# Sequence changes in a minibinder against ribosomal protein uL14c

The binder covered a surface of uL14c, a chloroplast large ribosomal subunit protein of green plants, made up of an exposed β-strand and nearby loops, including the C-terminal tail. The first strand of the 66-residue minibinder paired with that strand through backbone hydrogen bonds, while its helix lay against the tail.

Target sequence: MIQPQTHLNVADNSGARELMCIQIIGASNRRYAHIGDIIVAVIKEAVPNMPLERSEVVRAVIVRTRKELKRDNGMIIRYDDNAAVVIDQEGNPKGTRIFGAIPRELRQFNFTKIVSLAPEVL

Starting binder sequence: DNGPGEYHVDIFLPKEGVKETPAEILQATYERYARNGEVLDISIADSKRHPGYYVVRVLIRDRPDQ

Folding the sequences together gives this model.
């Protein structure tokens, strides 16, 4: 479950390596973030000599969760980490590559550019 | 940068209505994910987490920039 203080891997080459969730955007009553939700997060680890720095606050979209994703055909997909992609205010990825598999549902949530950069879309 | 790693994906398929053998399921899953990434390991088993399901566990490494 992803909630404030949850640590997430970064699934892009933006320069951030690890995030900590501060807030889930869009609902004061939501306890957990799901695939396709946008969070406000702080960078906990970053690649040296890149624009994004430790302690910087960024927006990110959830692209993998350890929580199971159930589809209408009865298939269930589960990832072995919680991961996010760093985005700008317009929802575009700050990096140029996506690492790892991400769910096709992100296309339905209007993150089509993120999906286009991913090596595997499940 | 935040380089690629190895990751697992668990795919749970209900046995009800499935005509394929476990071997056929494994082959099809391998072919699907090997197109864009390197499949390092793949297995199929009866799921303990979801009785009446198969679980296919895939270990994938992102394809390098080549």
């Amino acid at each position: 479950m992803i909630q404030p203080q949850t640590h997430l891997n970064v699934a892009d080459n933006s320069g951030a390596r690890e995030l900590m969730c501060i807030q889930i955007i869009g609902a004061s009553n939501r306890r957990y973030a799901h695939i396709g939700d946008i969070i406000v997060a702080v960078i906990k680890e970053a690649v040296p000599n890149m624009p994004l720095e430790r302690s910087e606050v960024v927006r990110a979209v959830i692209v993998r969760t350890r929580k199971e994703l159930k589809r209408d055909n009865g298939m269930i997909i589960r990832y072995d980490d919680n991961a996010a992609v760093v985005i700008d205010q317009e929802g575009n990825p700050k990096g140029t590559r996506i690492f790892g598999a991400i769910p096709r549902e992100l296309r339905q949530f209007n993150f089509t550019k993120i999906v286009s950069l991913a090596p595997e879309v499940l | 940068d935040n380089g690629p790693g190895e990751y697992h994906v668990d795919i749970f398929l209900p046995k009800e209505g499935v005509k394929e053998t476990p071997a056929e399921i494994l082959q099809a899953t391998y072919e699907r994910y090997a197109r864009n990434g390197e499949v390092l390991d793949i297995s199929i088993a009866d799921s303990k987490r979801h009785p009446g399901y198969y679980v296919v566990r895939v270990l994938i490494r992102d394809r390098p920039d080549q």

All structures and outcomes here were computed rather than measured, and real binding may differ. Each mutant was made from the running best, initially the starting design, and compared with it. Residues belong to the binder unless assigned to the target.

(1) D65Q replaced a loop aspartate that formed a salt bridge with target R97. With this change, predicted binding stayed put. The neutral glutamine only grazed target N13 and R97, suggesting that the salt bridge, close to the binder's end, contributed little.

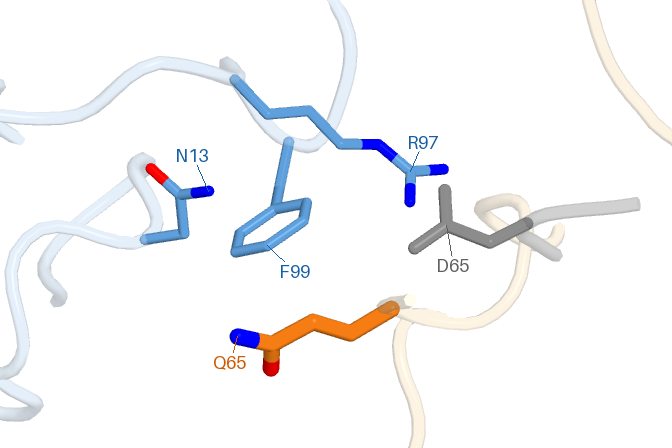
D65Q near target N13, R97 and F99 (blue), with the old side chain in gray, the new one in orange and the old binder laid onto the new pose. Here and below, any dashes link polar atoms that lie close in one sampled model; the text goes by what most predictions agree on, which may be fewer bonds.

(2) H8N and D10Y altered the first strand, where H8 hydrogen-bonded to target D80 and D10 formed a salt bridge with target R78. The computed binding call was no change. N8 added a backbone-to-backbone bond with target D80, while Y10 kept its backbone pairing with target R78 and packed against it. These contacts may have offset the lost charge pair.

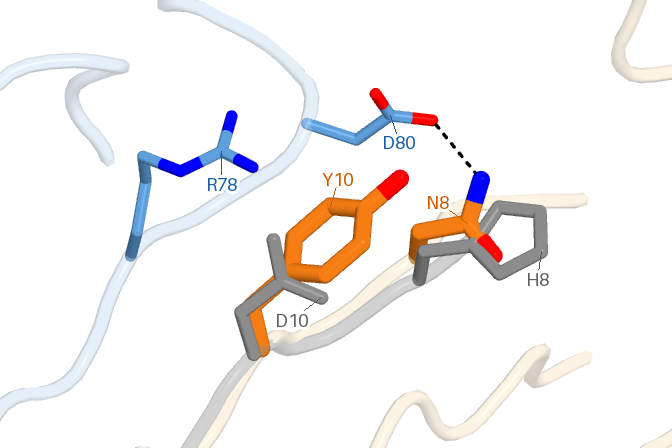
H8N and D10Y beside target R78 and D80.

(3) G3P changed a loop glycine that brushed target F99, and Y53H changed a third-strand tyrosine resting on target I76. The predicted effect on binding was neutral. P3 made no lasting contact, and H53 only skimmed target G74 and I76, so neither original contact appeared essential.

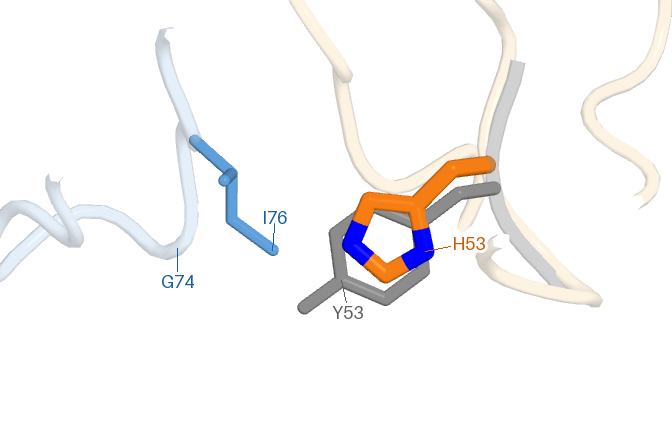
Y53H with target G74 and I76.

(4) P4M replaced a loop proline at the fringe of target F99, and F12L replaced a first-strand residue that met target I76 through both backbone pairing and packing. Recognition of the target was predicted to deteriorate. The mutant could not be placed reliably, leaving its contacts unknown. Leucine may have covered target I76 less well than the broad aromatic ring, although P4M could also have been responsible.

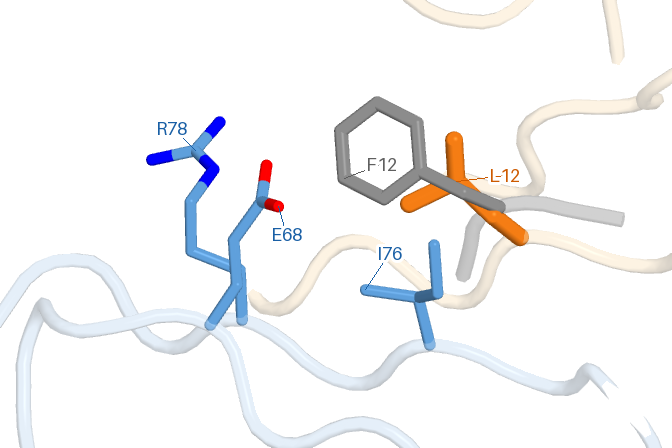
F12L with target E68, I76 and R78.

(5) H8T and D10W replaced the histidine bonded to target D80 and the aspartate paired with target R78. Predicted binding went up, and this mutant became the running best. T8 gained a backbone-to-backbone bond with target D80, and W10 spread across target R78, Y79 and D80. Elsewhere, R32 and N36 gained hydrogen bonds to the backbone of the target's tail. Threonine's preference for strands and tryptophan's large surface were both plausible contributors, but this mutant did not separate them.

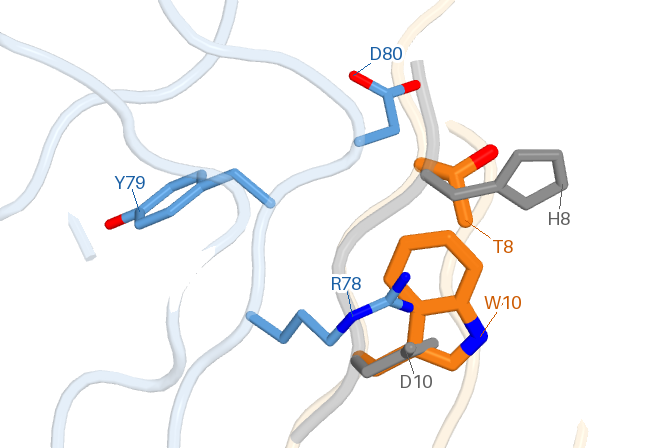
H8T and D10W alongside target R78, Y79 and D80.

(6) W10E removed the ring lying across target R78 to D80, and I11L altered the neighboring residue, which touched target M75. The predicted binding call was a loss. E10 formed a salt bridge with target R78, L11 contacted target I77 instead, and N2 lost its contacts. The charge pair apparently did not compensate for altered packing along the strand, though the cost could not be assigned to either change.

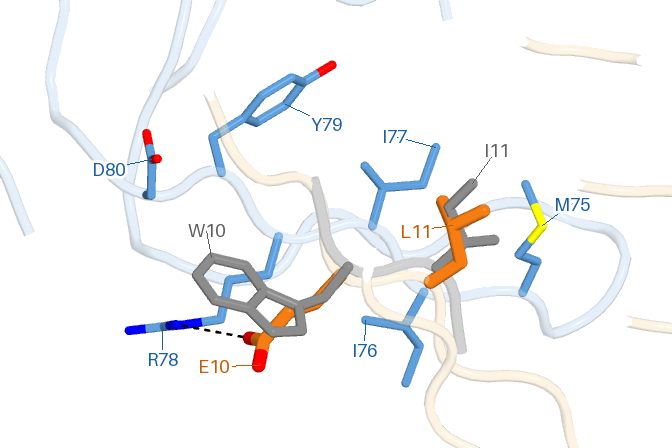
W10E and I11L along target M75 through D80.

(7) N2S shortened a loop residue that hydrogen-bonded to the backbone of target A16 and lay against target R17 and F99. The modelled effect on binding was neutral. Serine retained only a glancing contact with target F99, implying that this end of the binder supplied little of the interaction.

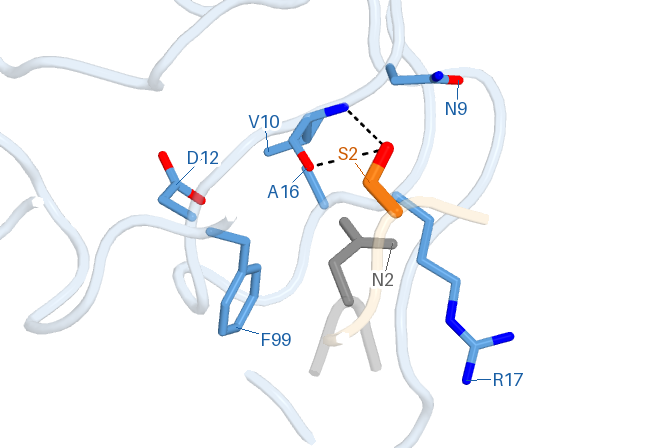
N2S near target A16, R17 and F99.

(8) F12P replaced the phenylalanine that paired with and packed against target I76. Recognition was predicted to deteriorate sharply, and no dependable bound arrangement emerged. Proline lacks a backbone amide hydrogen and fits poorly in a β-strand, so it probably disrupted the pairing as well as removing the aromatic ring.

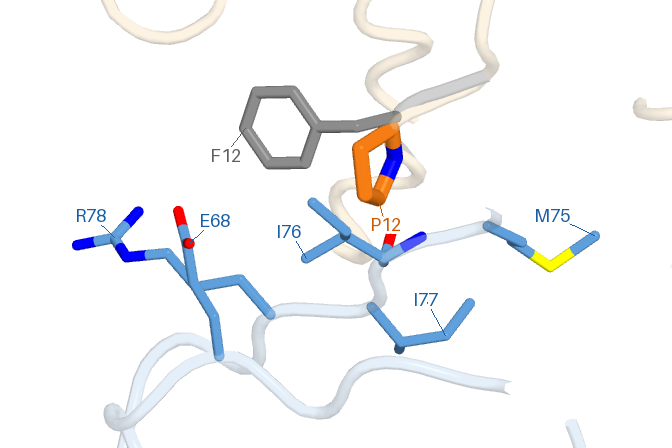
F12P laid onto the earlier design's pose, with target E68 and M75 through R78.

(9) F12P, at the contact with target I76, was combined with D62G, which removed a loop side chain bonded to the backbone of target G100. Predicted binding went down steeply. The binder's placement was again uncertain. Proline alone had caused a large loss, so the mutant said little about D62G.

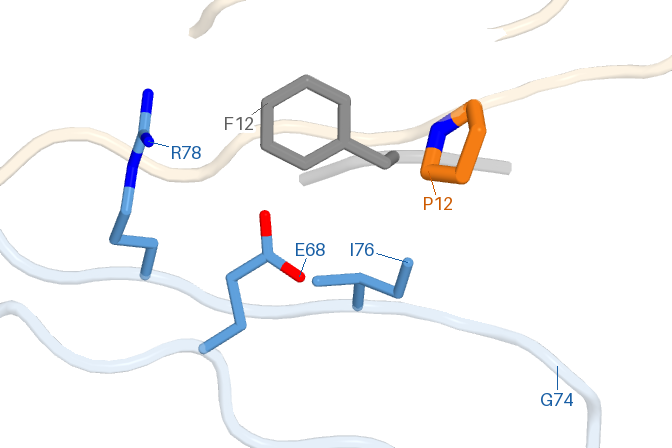
F12P with target E68, G74, I76 and R78.

(10) R32K changed a helix arginine that hydrogen-bonded to the backbone of target V121, and D62N changed the aspartate bonded to target G100. The computed binding call was no change. Both bonds disappeared: K32 sat near the like-charged target R104, and N62 rested on target P119. Neither bond seemed necessary in this design.

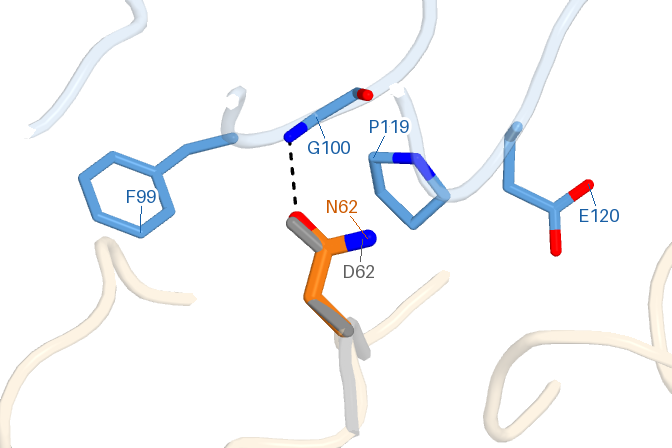
D62N among target F99, G100, P119 and E120.

(11) W10D restored aspartate where tryptophan covered target R78 to D80, and Y53H replaced the tyrosine on target I76. The predicted effect on binding was neutral, and the running best kept W10 and Y53. D10 retained only the backbone pairing with target R78, while H53 hydrogen-bonded to the backbone of target G74. Either that bond compensated, or tryptophan mattered less than its broad contacts suggested.

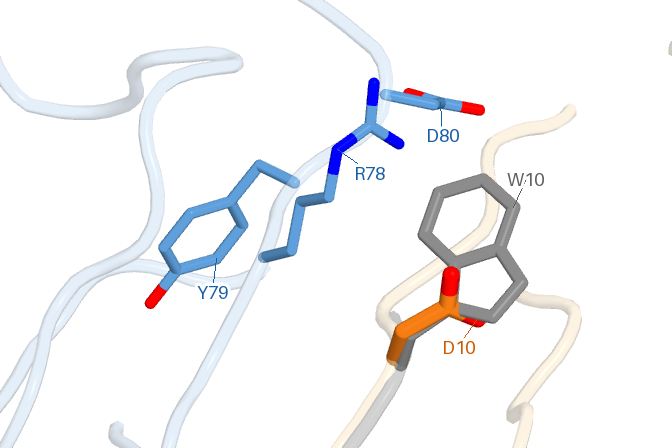
W10D beside target R78, Y79 and D80.

(12) T8Y and I11Y placed tyrosines at first-strand positions that contacted target D80 and M75, respectively. Recognition was expected to deteriorate greatly. No reliable complex was obtained, so contacts could not explain the result. Exchanging two compact, β-branched residues for large rings may have crowded the paired strands or disturbed the binder's fold.

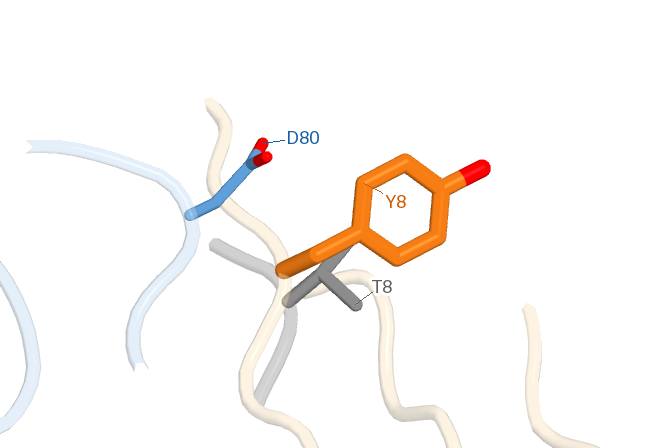
T8Y next to target D80.

(13) G17K changed a loop glycine with no stable target contact, and Y33F removed the hydroxyl from a helix tyrosine lying on target E120 and L122. Predicted binding went up markedly, and both changes entered the running best. K17 reached the backbone of target N73 with a hydrogen bond, while F33 kept the tyrosine's packing partners. Lysine may have secured one end of the interface, and a less polar ring may have suited target L122, but their shares were unresolved.

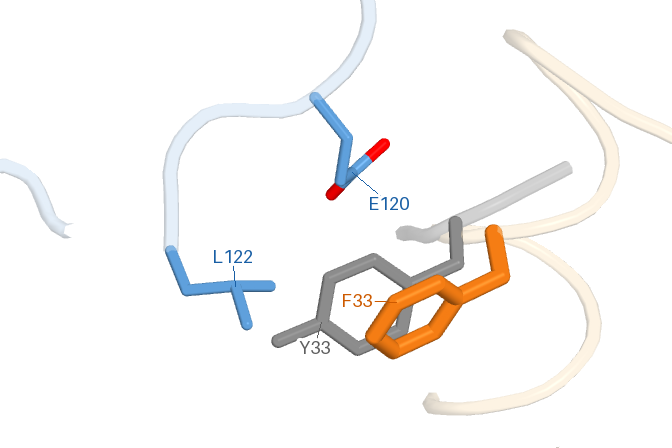
Y33F against target E120 and L122.

(14) G37L added a side chain at a loop position that had no persistent target contact in the running best. The predicted binding call was a large gain, and the change was carried forward. L37 packed against target P119, probably shielding its nonpolar ring from water. First-strand contacts shifted as well: Y7 met target R64, T8 added a hydrogen bond to target D80, and V9 moved from target L122 to target Y79.

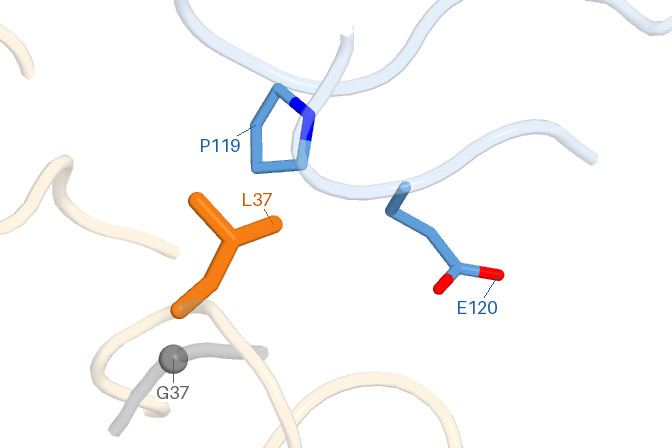
G37L beside target P119 and E120.

(15) T8V removed a hydroxyl bonded to target D80. R32H replaced an arginine that now formed a salt bridge with target E120 and also contacted target V121 and L122. The modelled effect on binding was neutral. V8 preserved the backbone bonds to target D80, and H32 hydrogen-bonded to and packed against target E120. Valine's similar shape and histidine's polar ring appeared to be adequate substitutes.

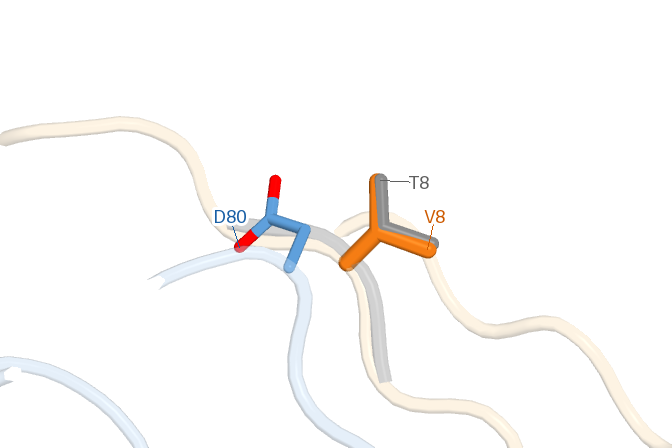
T8V next to target D80.

(16) D65Y replaced an aspartate that by now only brushed target R97. Recognition was predicted to continue unaltered. Tyrosine made the same marginal contact, consistent with a peripheral position that was indifferent to charge or size.

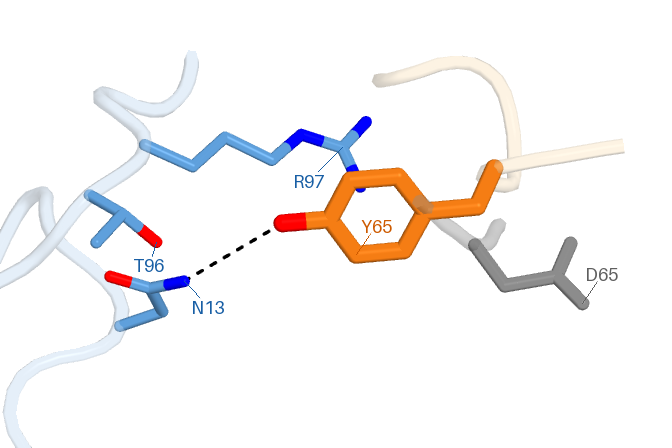
D65Y near target N13, T96 and R97.

(17) F33D put an aspartate in place of the helix ring resting on target E120 and L122. Predicted binding went down. D33 lost that packing and brought a negative charge close to target E120, while R32 lost its bond to target V121. Charge repulsion and reduced nonpolar contact were the likely causes.

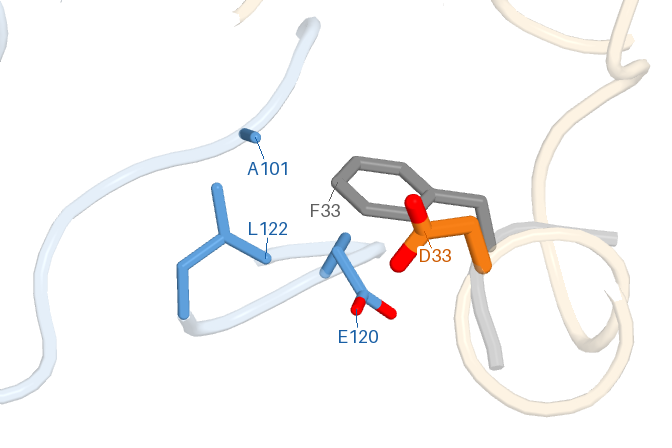
F33D with target A101, E120 and L122.

(18) R32N shortened the arginine spanning target E120 to L122, and Y53W enlarged a tyrosine that hydrogen-bonded to target G74 and touched target I76. The computed binding call was a loss. N32 made only a hydrogen bond to target E120. W53 lay across target G74, M75 and I76 without the tyrosine's bond, and K17 lost its bond to target N73. Since lysine and histidine had been tolerated at position 32, the bulk of W53 was a plausible cause, although asparagine may also have been too short.

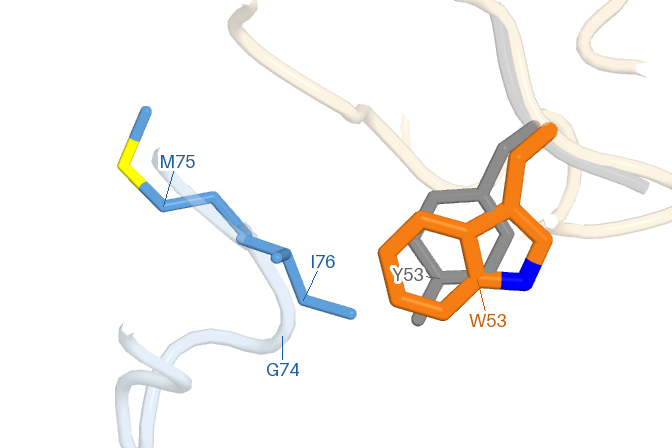
Y53W alongside target G74, M75 and I76.

The best design overall was mutant 14, which carried H8T, D10W, G17K, Y33F and G37L. Its predicted binding was far better than that of the starting design, and its interface was modelled with confidence.

Final binder sequence: DNGPGEYTVWIFLPKEKVKETPAEILQATYERFARNLEVLDISIADSKRHPGYYVVRVLIRDRPDQ

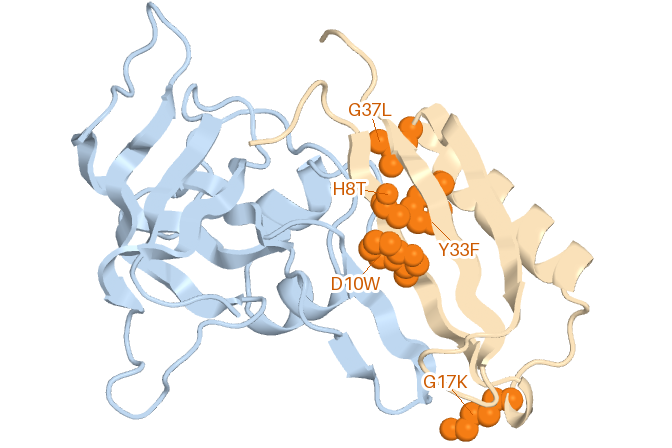
The whole final complex, with the target in pale blue, the binder in pale orange and side chains that differ from the start as orange spheres.

The predictions favored a binder whose first strand paired with target D80, R78 and I76 through the backbones of positions 8, 10 and 12. Threonine or valine suited position 8, while position 10 accommodated tryptophan without clearly requiring it. I11 on target M75 and F12 on target I76 were best retained, since every mutant that altered either fared worse, though usually with a second change present.

At the target's tail, the predictions favored nonpolar side chains: leucine at position 37 against target P119, the only gain traced to a single change, and phenylalanine at position 33 against target E120 and L122. The latter's gain was shared with lysine at position 17, which reached target N73. Positions 32 and 53 accepted histidine in place of arginine and tyrosine, and changes at positions 2, 3 and 65 offered no predicted benefit. The clearest things to avoid were proline at position 12 and a negative charge at position 33, along with two combinations: tyrosines at positions 8 and 11, and R32N with Y53W.